# Designing a minibinder for an Acetothermia nucleotidyl transferase domain

A helical tyrosine sat amid this site, with leucines and an arginine along its helix and an aspartate-rich loop nearby. The target was a polymerase nucleotidyl transferase domain-containing protein from Candidatus Acetothermia bacterium, and the 70-residue binder met it with two helices and their connecting loop. Nothing here was measured: all structures and binding effects were computational predictions.

Target: MKLLPEEKDWLDSFIGGIRRSFPGALERVMVFGSKARDDANHDSDLDVLVVLRGNEELKSRIRLLGYDLALGKDVVPSIVVYTVQEIEQRREHRSAFVEAVEREGVVVS

Starting binder: SQEEEDEEEIKALLQEILPITEFMEIILALDSEDDDDDDDEETKRRKRLYKAARKLRRRLIKRAIRIRRR

Here is the predicted structure of the unmutated complex.
């Protein structure tokens, strides 16, 4: 998996921002989609899955953090936020998204 | 001032982006793995809605980037 310099910079800032603002909340961050498959083009979004240890209340705050950071870095992210419980439940129900991310995704935090 | 107007416009765009992302997550939650890959009409409709929402979100993000760059 190869990210553009501005994408890597955004991703590092986003992960750091989550850890600083919501200590202990972050379980995992994964890149998925065309960037993870190495089949992205110039117009591809950066697809990111954030997995939280259980505090669903943080989802909107995490999305806002990520999108606001993107404006300063000329990056177009696509942010999905699920809890560990949601990932487990959807895996048990054969979610197409969860199976694809677990097959093709790249853990970045 | 121009700077204040720009920041208000960026804030409004971010407020539009959030519900689009939530809508897309709902669509992802409805999809399941299919053995045969033949999509019924409801599945085709959800895929079209997801693609449209993704394009709209991208357009809003790029507009906000242009404003902040000024």
């Amino acid at each position: 998996m190869k990210l553009l310099p501005e994408e890597k910079d955004w991703l590092d800032s986003f992960i750091g921002g989550i850890r600083r603002s919501f200590p202990g909340a972050l379980e995992r961050v994964m890149v998925f989609g065309s960037k993870a498959r190495d089949d992205a083009n110039h117009d591809s979004d950066l697809d990111v899955l954030v997995v939280l240890r259980g505090n669903e209340e943080l989802k909107s705050r995490i999305r806002l953090l990520g999108y606001d950071l993107a404006l300063g870095k000329d990056v177009v992210p696509s942010i999905v936020v699920y809890t560990v419980q949601e990932i487990e439940q959807r895996r048990e129900h054969r979610s197409a998204f969860v199976e694809a991310v677990e097959r093709e995704g790249v853990v970045v935090s | 001032s121009q700077e204040e107007e720009d920041e208000e416009e960026i804030k409004a765009l971010l407020q539009e982006i959030l519900p689009i992302t939530e809508f897309m997550e709902i669509i992802l939650a409805l999809d399941s793995e299919d053995d045969d890959d033949d999509d019924d009409e409801e599945t085709k409709r959800r895929k079209r809605l997801y693609k449209a929402a993704r394009k709209l979100r991208r357009r809003l993000i790029k507009r906000a980037i242009r404003i902040r760059r000024r």

Mutations always refer to the binder. Each variant was made from, and compared with, the baseline, meaning the best design so far.

## 1. I17V + L18I + L28Y + A64R

I17 lay against target Y67, L18 against target R63, L28 against target F97, and A64 against target L71. The modelled variant was seemingly a much weaker binder, with no reliable placement. Putting arginine or tyrosine into nonpolar contacts may have crowded them, but no mutation was isolated.

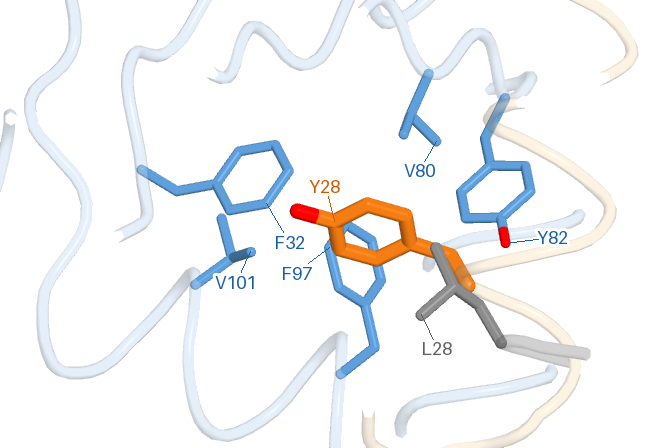
L28Y near target V80, Y82 and F97, overlaid on the baseline pose, with the old side chain gray, the new one orange and target residues blue. Dashes in these pictures mark polar contacts in a single prediction; the text goes by what most predictions agree on, which may be fewer bonds.

## 2. I17H + L28Q + R58E + I61F

I17 and L28 touched target Y67 and F97, R58 formed salt bridges with target D43 and D45, and I61 rested on target Y67 and V76. With these mutations, predicted binding weakened sharply and the pose became uncertain. Glutamate facing aspartates could have caused repulsion, though the other mutations also altered hydrophobic packing.

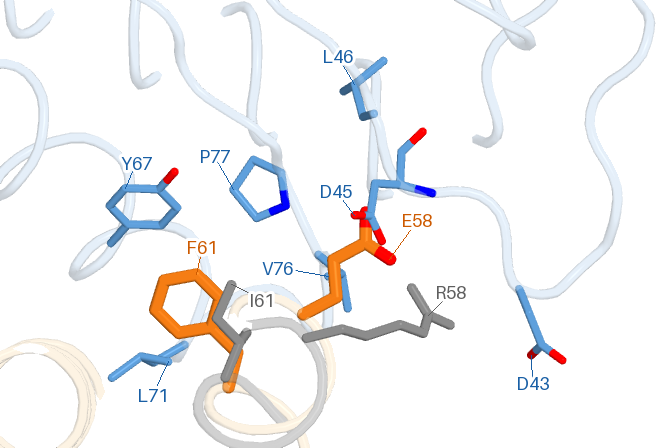
R58E and I61F overlaid on the baseline pose, near target D43, D45, Y67 and V76.

## 3. T21S + E33A

T21 touched target R63 and hydrogen-bonded to target Y67. In the loop, E33 made a backbone hydrogen bond with target R94 and sat close to target E99. Under this variant, the predicted interaction was favoured, and it became the baseline.

S21 kept the hydrogen bond and settled against the tyrosine. A33 kept its backbone bond and touched target A96. Removing a negative charge beside target E99 plausibly helped, although serine may have shared the credit.

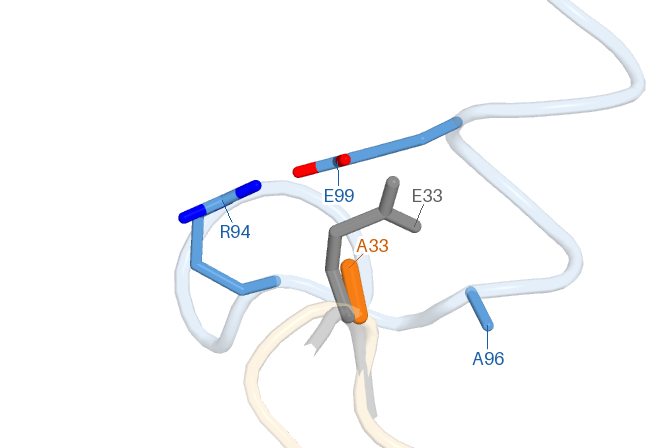
E33A beside target R94, A96 and E99.

## 4. E25D + R57Q

E25 paired with target R63 and hydrogen-bonded to the backbone of target V81. R57 bridged to target D45 and hydrogen-bonded to target Y67 and S78. In the modelled complex, this variant looked like a weaker binder.

D25 preserved its predecessor's contacts, while Q57 retained only the tyrosine hydrogen bond. Binder L14 also lost touch with target Y67 and L71. These losses together may have mattered in this baseline.

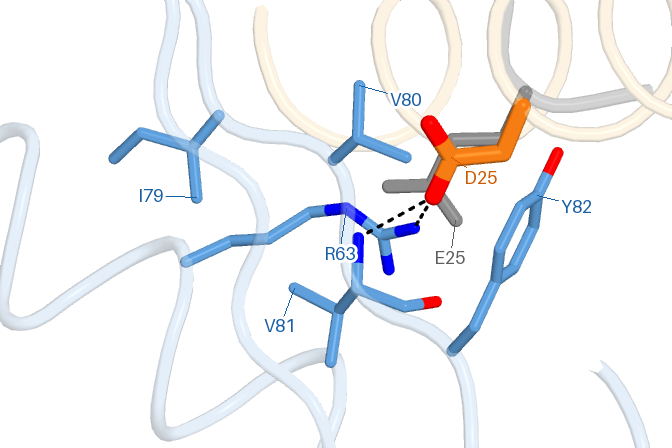
E25D among target R63, V80, V81 and Y82.

## 5. L18V + E22A + E25D + A29G

L18 touched target R63 and L64, E22 grazed target R63, E25 formed a salt bridge with it, and A29 brushed target Y82 and R90. With these mutations, binding was expected to strengthen, and all four were carried forward.

V18 added contact with target S60, and A22 rested on target R63. D25 kept the salt bridge and lay against target Y82, to which G29 made a backbone hydrogen bond. Binder S21 gained a bond to the backbone of target I79, while binder R57 lost its bridge to target D45. Smaller side chains probably let the first helix sit closer to the target's strand, an effect attributable only to the group.

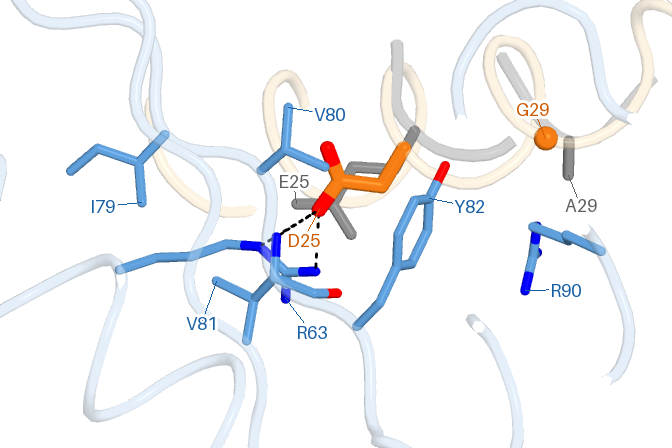
E25D and A29G near target R63, V81, Y82 and R90.

## 6. L14V + I17L + I65F + R69K

L14 touched target L64, Y67, D68 and L71. I17 lay on target Y67, I65 lay on target L71, and R69 paired with target D74. The predicted interaction was disfavoured under this variant.

V14 reached only target L71, and F65 shifted onto target G72, K73 and D74. L17 stayed on the tyrosine, while K69 held no lasting contact. Thinner packing along the target helix was a likely cause.

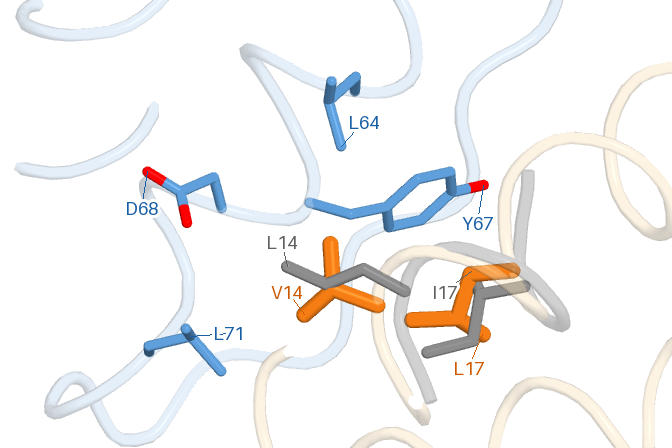
L14V and I17L facing target L64, Y67, D68 and L71.

## 7. R57Q + A64G

R57 hydrogen-bonded to target Y67 and S78, and A64 touched target L71. The modelled variant appeared to be a far weaker binder, without a dependable pose. Glycine removed a methyl group from the interface and may have destabilised the second helix, though it was not tested alone.

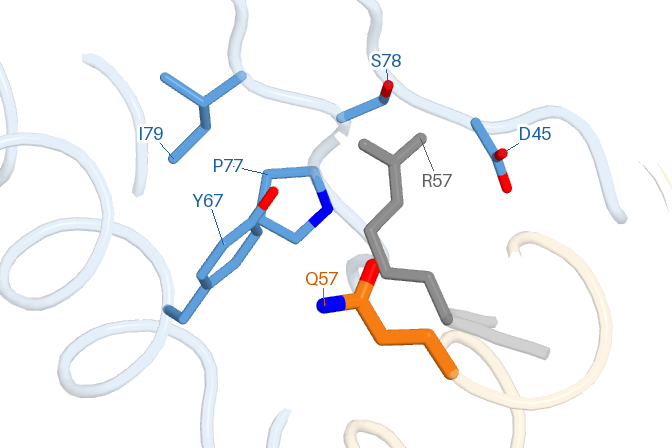
R57Q near target D45, Y67 and S78.

## 8. I10L + R58G + I61V + A64G

I10 skimmed target L71, R58 paired with target D43 and D45, I61 covered target Y67 and V76, and A64 touched target L71. When these were mutated, predicted binding fell steeply and no convincing pose emerged. Lost charge pairing, reduced packing and two glycines within a helix could each have contributed.

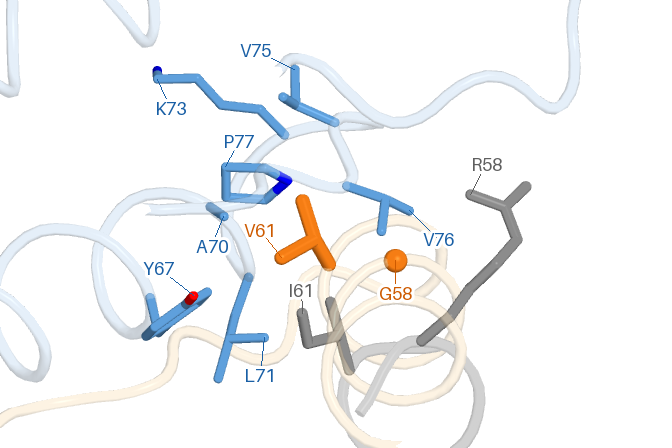
I61V and R58G overlaid on the baseline pose, with target Y67, L71 and V76.

## 9. D31E + S32K + R54Y + R69K

D31 made a backbone hydrogen bond with target A96, and S32 grazed target H93, R94 and A96. R54 bridged to target D45 and D47, and R69 to target D74. The computed interaction was essentially unaffected, so the baseline stayed.

E31, K32 and K69 reproduced their predecessors' contacts. Y54 hydrogen-bonded to both aspartates and touched target S78, suggesting that a neutral donor could stand in for the charge here.

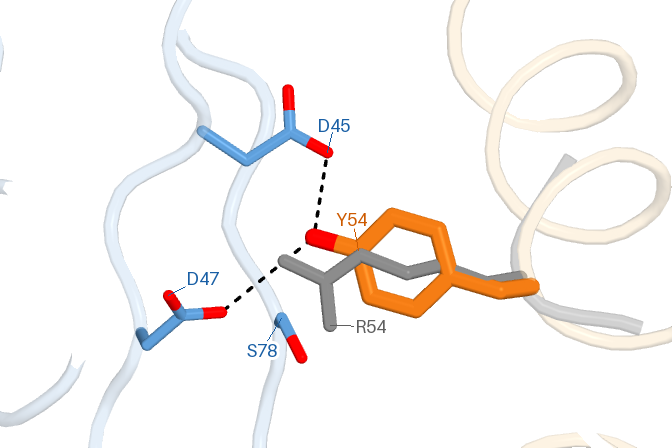
R54Y beside target D45, D47 and S78.

## 10. E3A + R69K

E3 had no persistent target contact, while R69 paired with target D74. The modelled variant was seemingly no different as a binder. A3 remained off the interface and K69 kept the salt bridge, as might be expected when one cation replaces another.

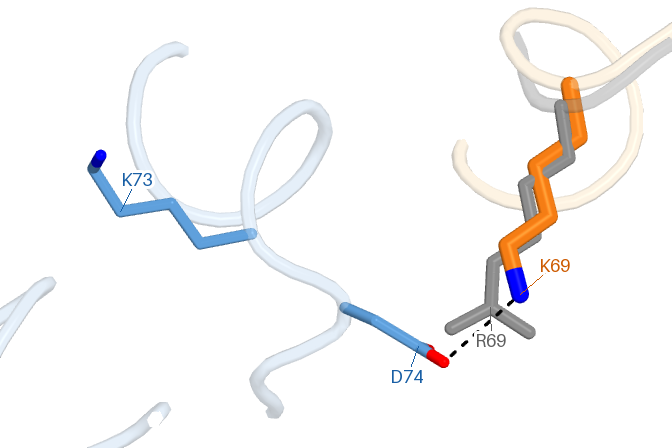
R69K near target K73 and D74.

## 11. D31H + R58M + K62G + I65L

D31 bonded to target A96 through its backbone, and R58 bridged to target D43 and D45. K62 leaned on target V76, and I65 on target L71. With these mutations, binding was predicted to weaken greatly, and the binder could not be placed reliably. Methionine offered the aspartates no charge, and glycine may have loosened the helix, but their effects could not be separated.

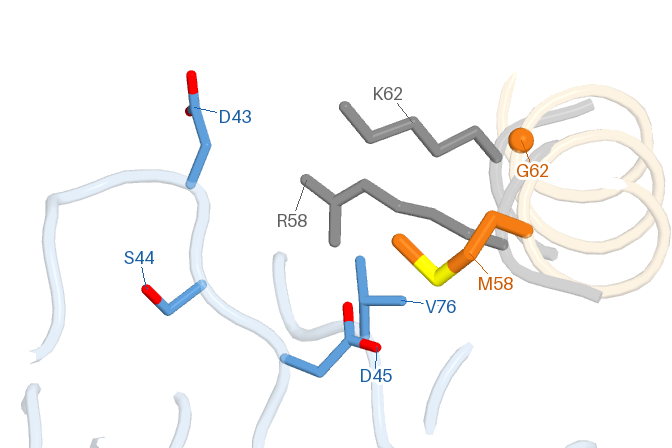
R58M and K62G near target D43, D45 and V76.

## 12. D31I + R69K

D31 held its backbone bond with target A96, and R69 its salt bridge with target D74. Under this variant, the predicted interaction hardly changed.

I31 kept the bond, which needed no particular side chain. K69 lost steady contact, and binder D34 lost its bridge to target R94, so these peripheral charge pairs seemed dispensable.

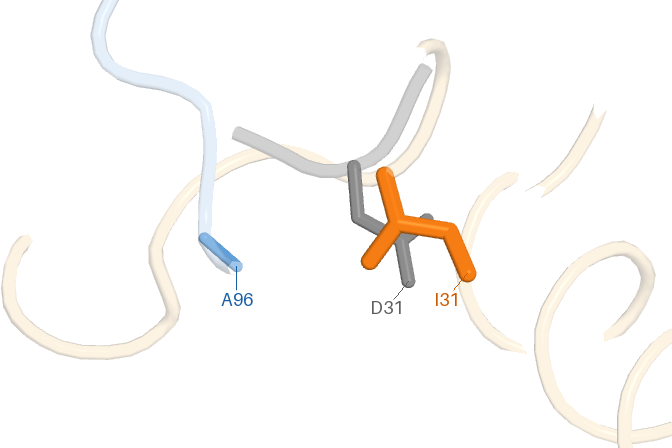
D31I beside target A96.

## 13. I17R + A22P + D25E + I65M

I17 touched target Y67, A22 touched target R63, and I65 touched target L71. D25 linked target R63 with the strand at V80 to Y82. The modelled variant looked much weaker as a binder and had no trustworthy pose.

Proline in mid-helix and a charge at hydrophobic position 17 were the likelier culprits, since earlier baselines had accommodated E25.

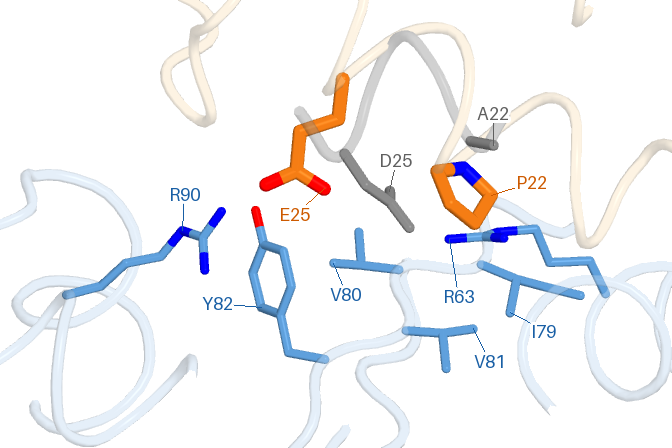
D25E and A22P overlaid on the baseline pose, near target R63, V81 and Y82.

## 14. D31I + R57Q

D31 bonded to the backbone of target A96, and R57 engaged target Y67 and S78. With this pair applied, binding was expected to persist about unchanged.

I31 kept the backbone bond and Q57 stayed hydrogen-bonded to the tyrosine. Binder R54 picked up target S78 and the backbone of target P77, perhaps compensating. The tolerance of R57Q here made A64G the stronger suspect in variant 7.

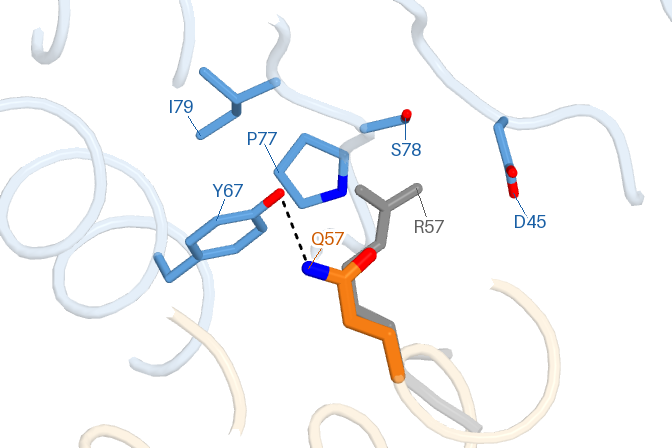
R57Q with target Y67, P77 and S78.

## 15. S32W + D34Y + R57W + A64I

S32 brushed target H93, R94 and A96, and D34 paired with target R94. R57 bonded to target Y67 and S78, and A64 touched target L71. The predicted interaction was strongly disfavoured.

W32 and Y34 made no lasting contacts. W57 spread across target Y67, V76, P77 and S78, and I64 still touched target L71, but binder L14 lost target Y67, D68 and L71. The added bulk may have pushed the first helix out of position.

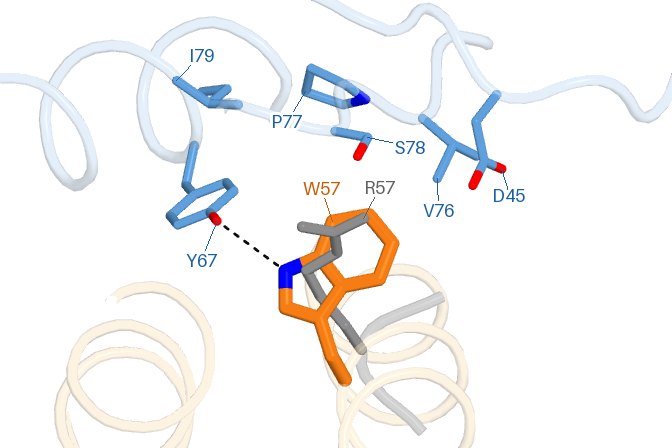
R57W against target Y67, V76, P77 and S78.

## 16. R57Q + R69K

R57 bonded to target Y67 and S78, and R69 paired with target D74. In the model, this variant seemed about as good a binder as the baseline.

Q57 kept the tyrosine hydrogen bond and K69 the salt bridge, while binder R54 again moved toward target P77 and S78. Arginine therefore appeared optional at 57 in this baseline. The contacts did not fully explain why variant 4 had fared worse.

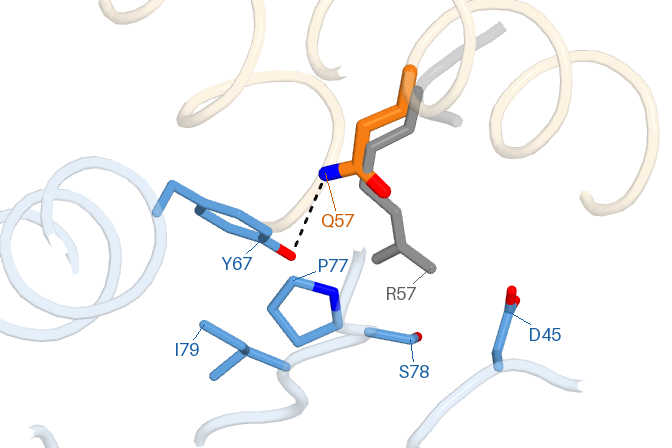
R57Q near target D45, Y67, P77 and S78.

## 17. D25K + A33D + R57T + I65M

D25 paired with target R63, and A33 touched target R94 and A96. R57 bonded to target Y67 and S78, and I65 lay on target L71. With these mutations, predicted binding dropped sharply, leaving no credible pose. Lysine facing target R63 and an acid restored near target E99 could both have been repulsive, though neither was isolated.

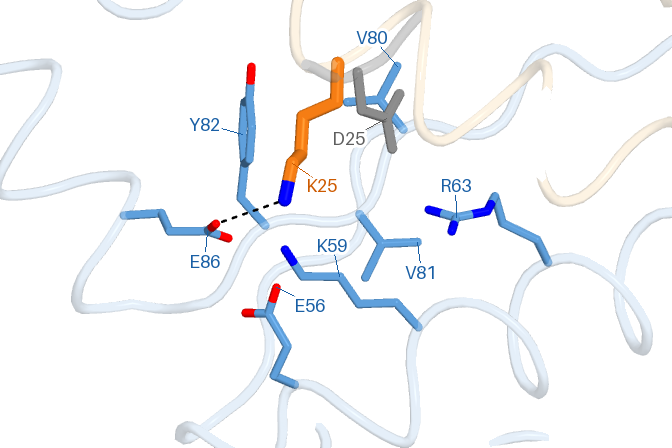
D25K near target K59, R63 and Y82.

## The best design and what the target wants

Variant 5 was the best overall, carrying L18V + T21S + E22A + E25D + A29G + E33A. It was predicted to bind far better than the start, with a confidently modelled interface.

Final binder: SQEEEDEEEIKALLQEIVPISAFMDIILGLDSADDDDDDDEETKRRKRLYKAARKLRRRLIKRAIRIRRR

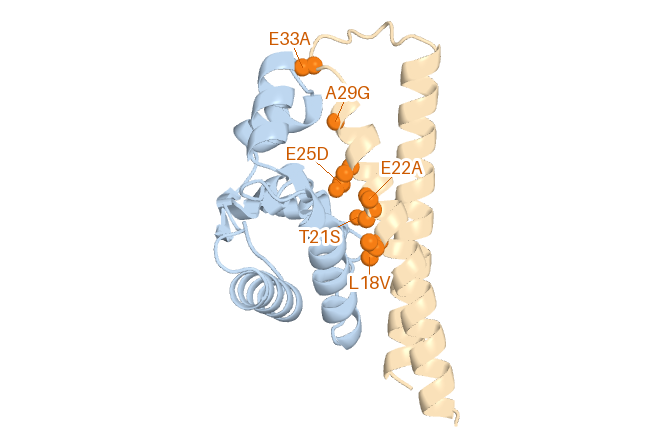
The final complex, with the target pale blue, the binder pale orange and side chains that differ from the start as orange spheres.

The predictions favoured a close hydrophobic fit around target Y67 and L71, supplied by binder L14, I17, I61, A64 and I65, with binder L28 on target V80 and F97. They also favoured small residues at binder 18, 21, 22 and 29, where the first helix approached target R63 and the neighbouring strand.

The preferred polar pattern was a hydroxyl at binder 21 for target Y67, an acid at 25 for target R63, arginine at 58 for target D43 and D45, and alanine at 33 near target E99. Hydrogen-bond donors seemed sufficient at binder 54 and 57, while 3, 31 and 69 tolerated substitution.

Most of this evidence came from combined mutations. With that limit, the predictions argued against facing like charges, polar residues in the hydrophobic patch, extra bulk at binder 57 or 64, proline at 22, and glycine within the second helix.